The starting design was a minibinder of 79 residues, modelled with its β-strands lying against helices and loops of a bacterial gamma-glutamyl-gamma-aminobutyrate hydrolase.

Target sequence: MKPVIGITTHLDNSRPQKIYAAVSNSYVQSILMAGGIPVMLPVVEDQDMAAEYLSVIDGLLLSGGEDVCTMVYGENPIKEVEMFCPQRDSFEINLFAAAIEQNMPVLGICRGLQVMNTALGGTLYQDIFTQCKNILGHLPRRLPVDTLYHTISIKEDSILFDIFGKNELRVNSYHHQAAKDVADAFRPTAFSTDNIIEGIEHLSRTFVIGVQWHPEDLTVKHPHFIKLFKALVDAASRD

Starting binder sequence: LNMRVDAFRYGGPKGLSYIIVINALRPEVSDEEALEYLAEALRREGLELSAVKILIYKKRKNPSGNVVLFFIVRVKPKN

Here is the predicted structure of the unmutated complex.
């Protein structure tokens, strides 16, 4: 029996008169490669819908996307904050909180890590380029998304280390926000050389991991990143 | 009380819970005062403070210098 992996979506309103529930196909393909059944979870405003979604999935993938609204962590935006969607933020905070209450396996990617952190009381750098000293590049807008851009270190006592078998990886990067204060329920487990948090893991849940890079864009060209999605699928099979 | 509140309701095996984020709009809030803010935020959700168990409480300052209160609460069983 293949586990069902729910993938969160964004509201795409770039077309006139229409709003689509959308997610990059790379998430879908990465779950398929890992042996899971991908399903898209549309954003809904009904706060009670989270339990219904969770009743039909075995694991949760919080996809990347736009900025997290700063009011979620009690801050007014600085001028560098880009597009955000409060409806998506609220939906995913509710969904994520419900998922970890029942110990559902969760992987958060890029924005997904940031949602996980802020849902449980953490904060973000609203823009690392103006708020962090000696910051390196993290948003190479002119490179293909499957480009390995910078290194990260991985703590040897982490689930990420168990997945990859290495304390150093080369990864892509496409973000300007990052975790600042990590929620007490998490610990950071991976870092870039400029000390941006690249991975977090929940202290007490079986499999709840966030990564700041975009492994879904790497699985075709760099197939060892399939290991991360396989770990999510394997954790979701244990129900 | 003058405050900005975001509340996020969710259910699970242990019952109904809320994540509540409160900007107190002032630079100093004692732990005793924090409960007054929570009580008001809960009333907006139709709940009394006595009807919830506080699972998480954290107090910090935001970059504007105002106190932000973070709570996770669980609604107590009826009996």
């Amino acid at each position: 029996m293949k586990p069902v992996i729910g993938i969160t979506t964004h509201l795409d309103n770039s077309r006139p008169q229409k709003i689509y529930a959308a997610v990059s196909n790379s998430y879908v393909q990465s779950i398929l490669m890992a042996g899971g059944i991908p399903v898209m979870l549309p954003v809904v405003e009904d706060q009670d819908m989270a339990a219904e979604y969770l009743s039909v999935i075995d694991g949760l993938l919080l996809s990347g996307g736009e900025d997290v609204c700063t009011m979620v962590y009690g801050e007014n935006p600085i001028k560098e904050v880009e597009m955000f969607c409060p409806q998506r933020d609220s939906f995913e905070i509710n969904l994520f909180a419900a998922a970890i209450e029942q110990n559902m396996p969760v992987l958060g990617i890029c924005r997904g890590l940031q949602v996980m952190n802020t849902a449980l009381g953490g904060t973000l750098y609203q823009d690392i380029f103006t708020q962090c000293k000696n910051i390196l590049g993290h948003l190479p807008r002119r490179l293909p998304v499957d480009t390995l851009y910078h290194t990260i270190s991985i703590k040897e006592d982490s689930i990420l280390f168990d997945i990859f078998g290495k304390n150093e990886l080369r990864v892509n990067s496409y973000h300007h926000q990052a975790a600042k204060d990590v929620a007490d329920a998490f610990r950071p487990t991976a870092f870039s050389t400029d000390n941006i948090i690249e991975g977090i893991e929940h202290l007490s849940r079986t499999f709840v991991i966030g990564v700041q890079w975009h492994p879904e864009d790497l699985t075709v060209k760099h197939p060892h990143f399939i290991k991360l999605f396989k770990a999510l699928v394997d954790a979701a099979s244990r129900d | 009380l003058n405050m900005r509140v975001d509340a996020f309701r969710y259910g699970g095996p242990k019952g109904l819970s809320y994540i509540i984020v409160i900007n107190a709009l002032r630079p100093e809030v004692s732990d005793e005062e924090a409960l007054e803010y929570l009580a008001e935020a809960l009333r907006r959700e139709g709940l009394e403070l006595s009807a919830v168990k506080i699972l998480i409480y954290k107090k910090r300052k935001n970059p504007s210098g105002n106190v932000v209160l973070f709570f996770i609460v669980r609604v107590k069983p009826k009996n």

On the binder's first strand, R4 rested on target M71, F8 on S90 and I93, and Y10 on A97 and A98, while R9 formed a salt bridge with D48. On the third strand, binder K58 paired with target D184 and R60 with E75, and R60 and N62 hydrogen-bonded to the target backbone at Y73 and G74, respectively. On the fourth, binder V68 covered target G74, F70 lay over L120 and G121, and R74 paired with E101. Two binder loop prolines, P13 and P63, met target Q102 and E75.

All structures were computed, and every outcome came from comparing predicted interfaces, with nothing measured. Each variant was made from the best design so far, called the reference, and judged against it.

## Variant 1: R9Q

Variant R9Q, assessed against the target, showed a large loss in predicted affinity. Binder R9 had formed a salt bridge with target D48, and with glutamine there the binder could not be placed with confidence. A neutral amide was probably a poor substitute for a positive charge beside this carboxylate.

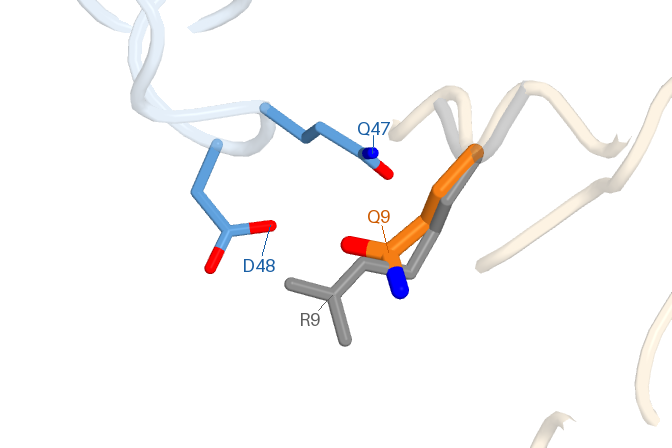
R9Q laid onto the reference pose near target Q47 and D48, with the old side chain gray, the new one orange and target residues blue. These views use one predicted model apiece and draw its polar contacts as dashes; the discussion ignores those that don't recur across predictions.

## Variant 2: G11R

The predicted effect of G11R on binding was favorable. Binder G11, on the first strand, had only grazed target A98, whereas arginine reached D48 and formed a salt bridge. Binder Y10 also gained packing against target N94. Either contact may have contributed, and this variant became the reference.

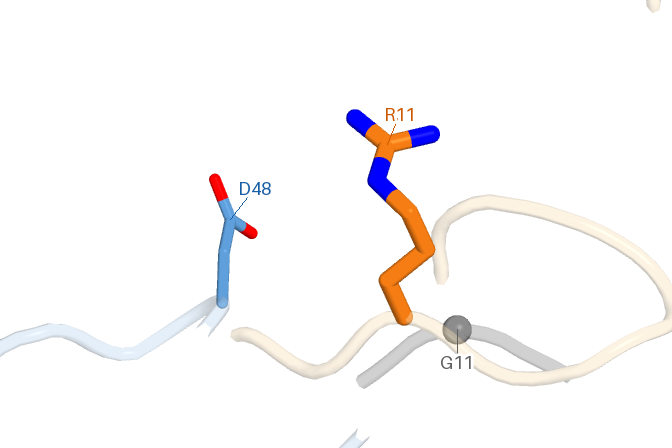
G11R on the binder, shown with target D48.

## Variant 3: R60Y

The R60Y mutant was expected to bind far less avidly than the reference. Arginine had done three jobs on the target: a hydrogen bond to the Y73 backbone, a salt bridge with E75 and packing against T123. Tyrosine gave no reliable pose, perhaps because a rigid, neutral ring could not reproduce that combination.

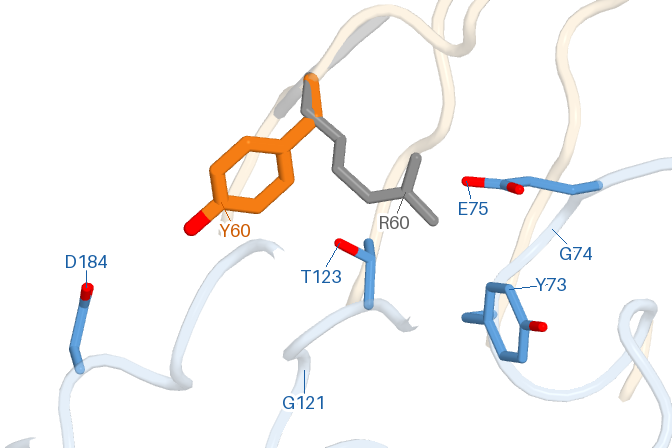
R60Y laid onto the reference pose, with target Y73, E75, T123 and D184.

## Variant 4: R60E

Variant R60E brought a steep drop in computed affinity, and no dependable binding arrangement emerged. Glutamate cannot donate the hydrogen bond that arginine gave to the backbone of target Y73, and its negative charge would probably have been repelled by E75.

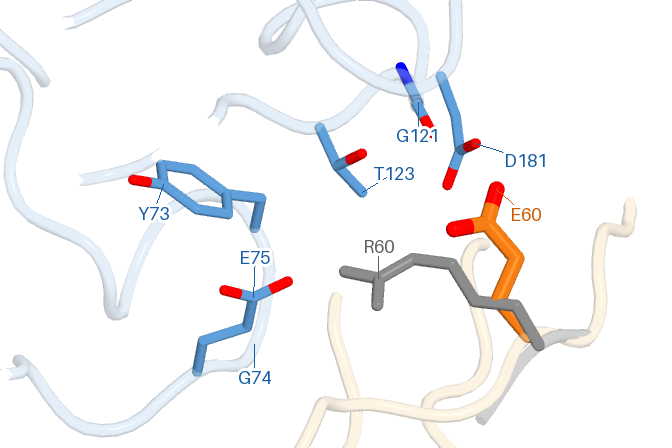
R60E superimposed on the reference pose, with target Y73, E75, T123 and D181.

## Variant 5: V68Y

For V68Y, the modelled effect on binding was strongly unfavorable. Binder V68, on the fourth strand, had sat against target G74, and the tyrosine variant had no trustworthy placement. Packing against glycine means approaching the backbone itself, which may have left little room for a large ring.

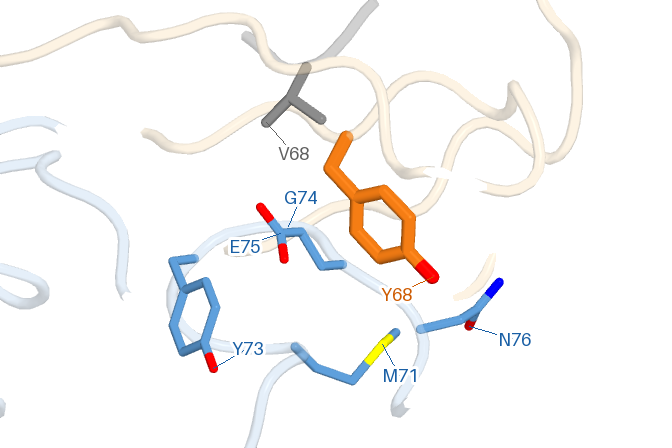
V68Y beside target M71, Y73, G74, E75 and N76.

## Variant 6: R60F

The R60F mutant was predicted to hold the target much more weakly than the reference, and its position remained uncertain. Phenylalanine offers packing surface but neither a charge for target E75 nor a donor for the Y73 backbone, so arginine's polar tip seemed to matter.

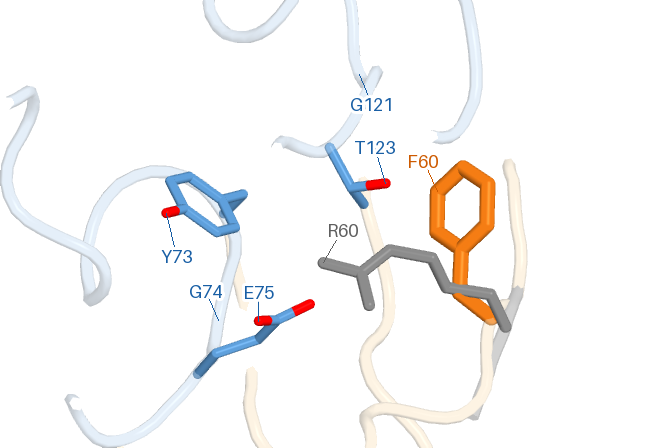
R60F overlaid on the reference pose near target Y73, E75 and T123.

## Variant 7: V21A

Variant V21A suffered a large loss in modelled affinity. Binder V21, on the second strand, had only brushed target M71, V72, Y73 and G74, yet alanine left no convincing complex. Those light contacts hardly explained so large an effect, though valine favors β-strands and may also have supported the binder's sheet.

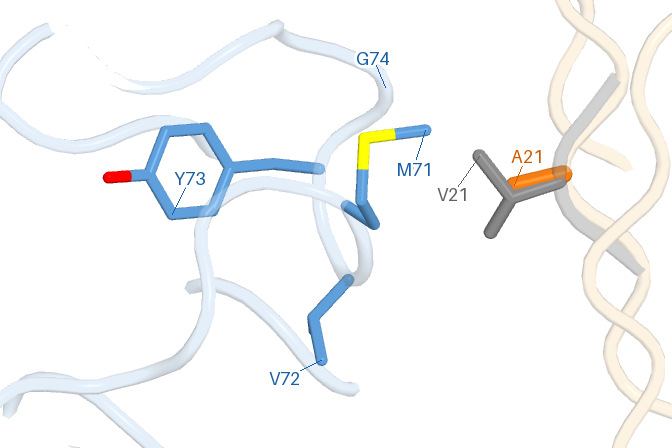
V21A laid onto the reference pose, facing target M71, V72, Y73 and G74.

## Variant 8: I19F

The computed effect of I19F on binding was highly unfavorable. Binder I19, also on the second strand, had made glancing contact with target I93, A97 and A119. With phenylalanine the docking was uncertain, possibly because the ring crowded this nonpolar patch. A light contact need not mean there is space to fill.

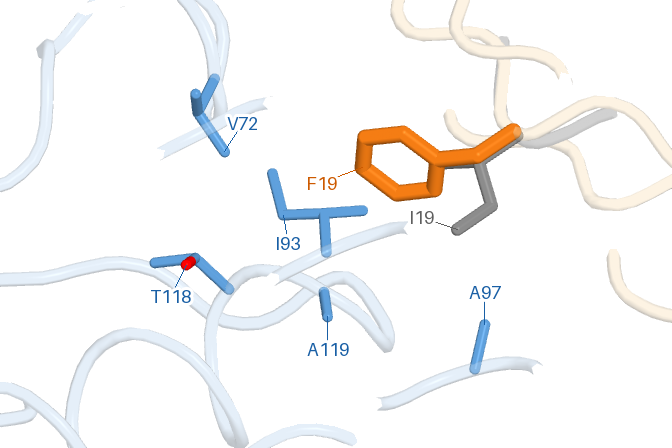
I19F among target V72, I93, A97, T118 and A119.

## Variant 9: F8H

The F8H mutant was expected to bind much less tightly than the reference. Binder F8 had packed against S90 and I93 on a target helix, and histidine yielded no secure pose. Its smaller, more polar ring was probably a poorer partner for the hydrocarbon side chain of I93.

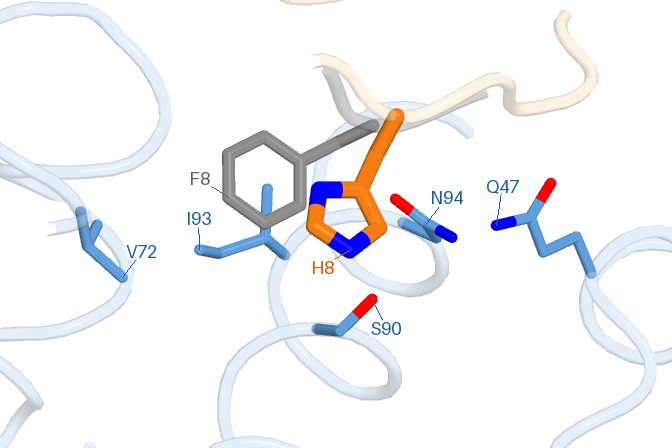
F8H superimposed on the reference pose, with target V72, S90, I93 and N94.

## Variant 10: K14N

Variant K14N showed a sharp fall in predicted affinity. In the reference, binder loop residue K14 lay against target E101, while the asparagine variant could not be positioned reliably. Lysine's reach and positive charge may both have suited this acidic neighbor, although the contact was packing rather than a salt bridge.

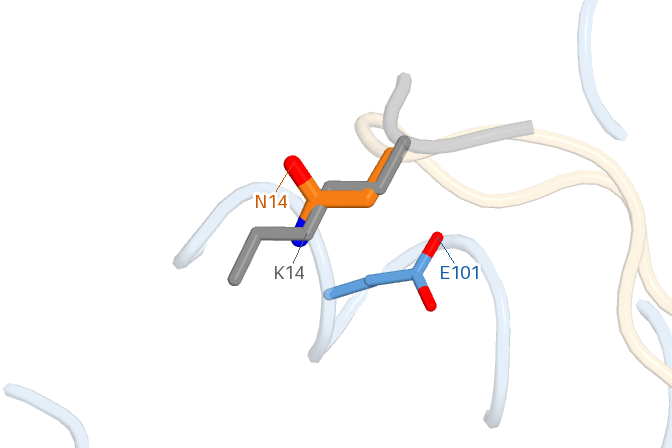
K14N overlaid on the reference pose beside target E101.

## Variant 11: R60L

The effect of R60L on binding was predicted to be very unfavorable. No well-defined interface replaced the one in which arginine met target Y73, E75 and T123. Leucine resembles only arginine's nonpolar stem, which again suggested a need for the charged, hydrogen-bonding end.

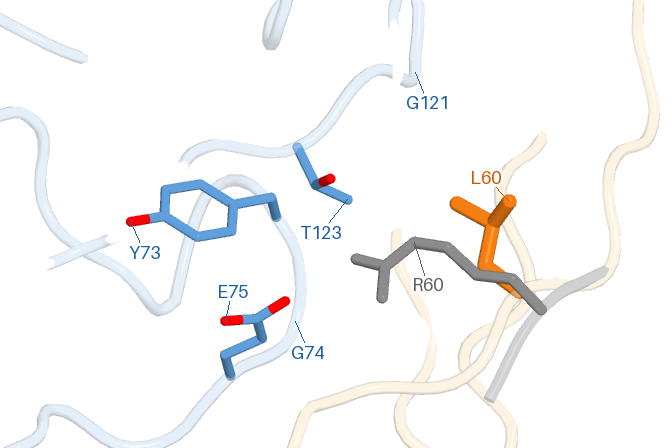
R60L laid onto the reference pose, with target Y73, E75 and T123.

## Variant 12: I72F

The I72F mutant was modelled as binding far less avidly than the reference. Binder I72, on the fourth strand, had just reached target L120, but phenylalanine kept no consistent target contact. Binder R4 also lost its packing on target M71, hinting that the larger ring disturbed how the sheet sat.

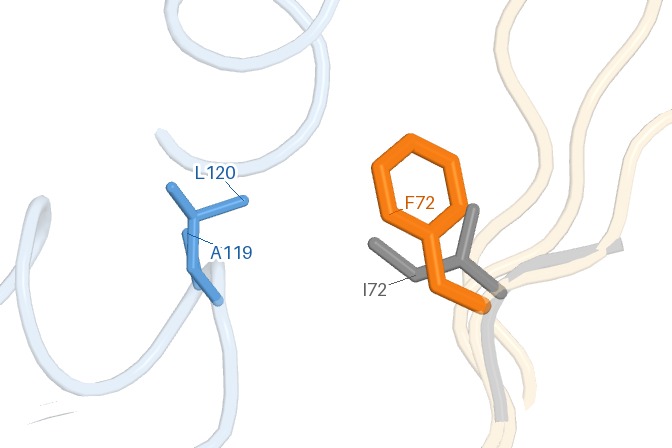
I72F shown with target A119 and L120.

## Variant 13: G12N

Variant G12N gave a large loss in computed affinity. Binder G12 had skimmed target E101 from the loop after the first strand, and asparagine left the binding mode unresolved. That slight contact explained little, but the loop may have needed glycine's small size or backbone freedom.

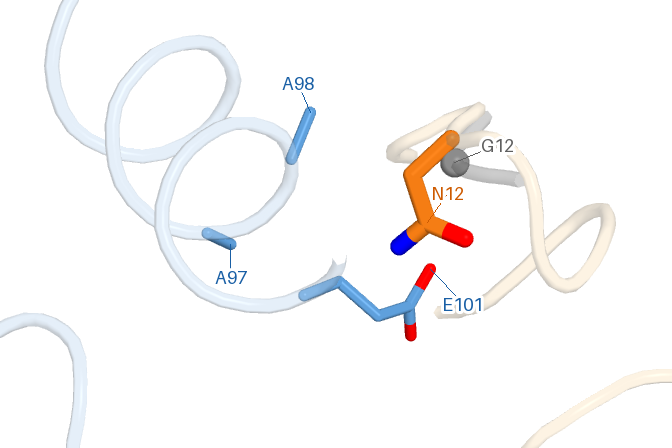
G12N superimposed on the reference pose near target A97, A98 and E101.

## Variant 14: Y10R

For Y10R, the expected effect on binding was strongly unfavorable. Binder Y10 had covered target N94, A97 and A98, and the arginine variant found no credible pose. Two alanines make a low, nonpolar patch on a helix, which probably suited a flat ring better than a flexible, charged chain.

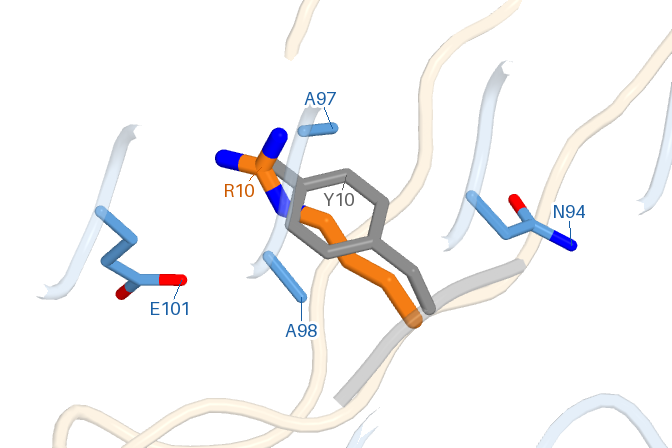
Y10R with target N94, A97, A98 and E101.

## Variant 15: R4Q

The R4Q mutant was predicted to bind more avidly than the reference. Glutamine packed against target M71 just as arginine had, so the contacts did not explain the gain. A shorter, neutral side chain may simply have been easier to accommodate beside methionine. This variant, carrying both G11R and R4Q, became the reference.

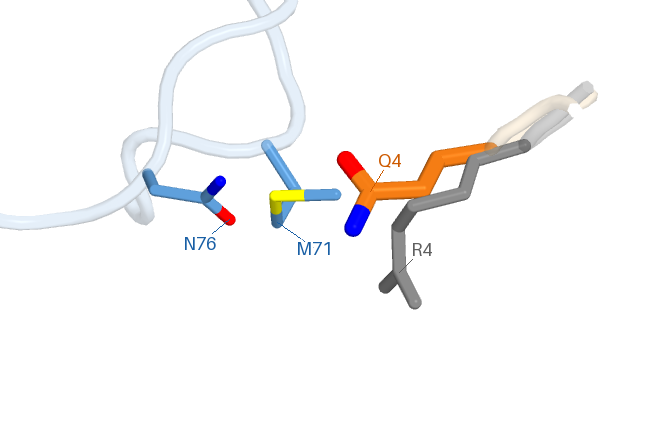
R4Q beside target M71 and N76.

## Variant 16: V68F

Variant V68F showed a heavy loss in predicted affinity. Phenylalanine kept valine's contact with target G74 and added Y73, and binder R60 gained a hydrogen bond to the backbone of target G121. However, binder Q4 and K58 lost their packing on target M71 and D184. Together with V68Y, this suggested that a bulky ring here upset the wider fit.

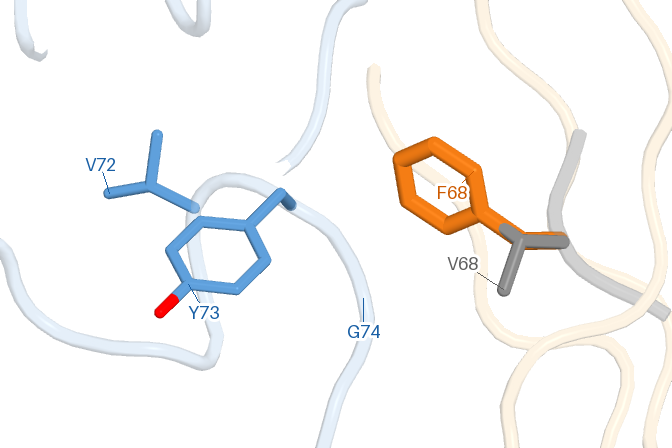
V68F with target V72, Y73 and G74.

## Variant 17: R60L

Made this time alongside R4Q, R60L again had a very unfavorable computed effect on binding. In this reference, R60 hydrogen-bonded to the backbone of target Y73 and lay against T123, without the E75 salt bridge. Leucine still left the complex poorly defined, suggesting that arginine's value went beyond that ion pair.

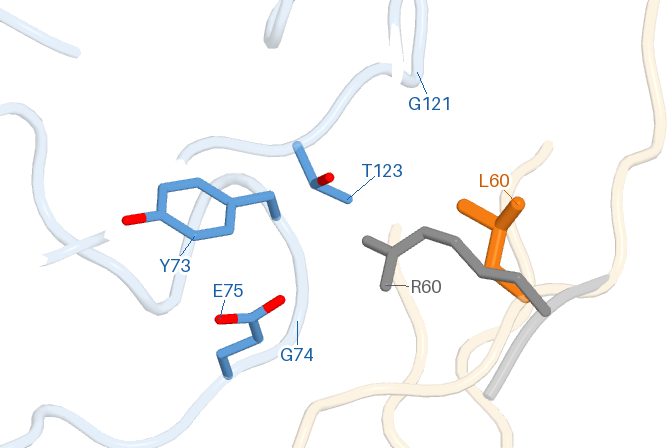
R60L overlaid on the reference pose near target Y73, G74, G121 and T123.

## Variant 18: F8W

The F8W mutant was expected to bind about as well as the reference. Tryptophan retained the packing on target S90 and I93, reached V72 and hydrogen-bonded to S90, while binder Q4 lost contact with target M71. These changes may have offset each other, and the mutation was not carried forward.

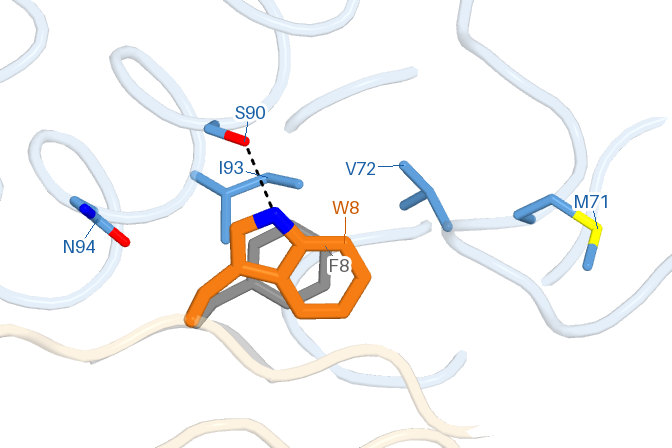
F8W among target M71, V72, S90, I93 and N94.

## The best design and what the target favored

The best design carried R4Q and G11R, had a confidently predicted interface and ranked far above the start.

Final binder sequence: LNMQVDAFRYRGPKGLSYIIVINALRPEVSDEEALEYLAEALRREGLELSAVKILIYKKRKNPSGNVVLFFIVRVKPKN

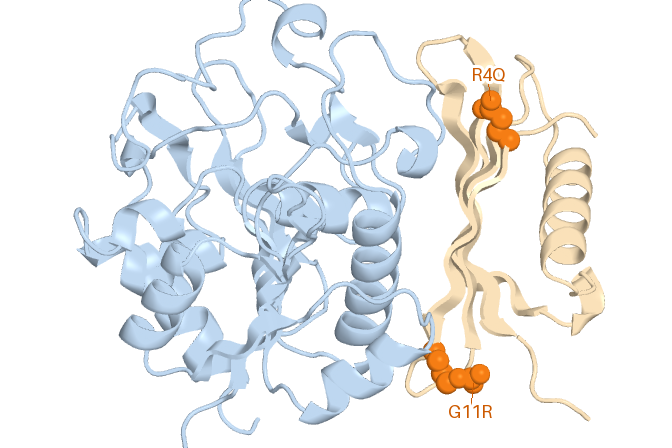
The whole final complex, with the target pale blue, the binder pale orange and the changed side chains, Q4 and R11, as orange spheres.

The predictions favored a sheet that combined nonpolar packing with positive charges facing acidic target residues. Binder R9, K58 and R74 paired with target D48, D184 and E101, though only R9 was tested by mutation. Arginine was preferred to glycine at binder position 11, even though its salt bridge with D48 was not among the final contacts. Binder R60, against the target's Y73 backbone and T123, far outranked tyrosine, glutamate, phenylalanine and leucine. Charge was not favored everywhere: position 4 did better with glutamine, and position 10 much worse with arginine.

For packing, the predictions favored phenylalanine or tryptophan at binder position 8 and tyrosine at 10, with the unvaried F70 covering target A119 to G121. Elsewhere they favored keeping the binder's β-branched I19, V21, V68 and I72, and its loop residues G12 and K14. The changes they argued against were aromatic rings at 19, 68 or 72, alanine at 21, histidine at 8, asparagine at 12 or 14, and the loss of arginine at 9 or 60.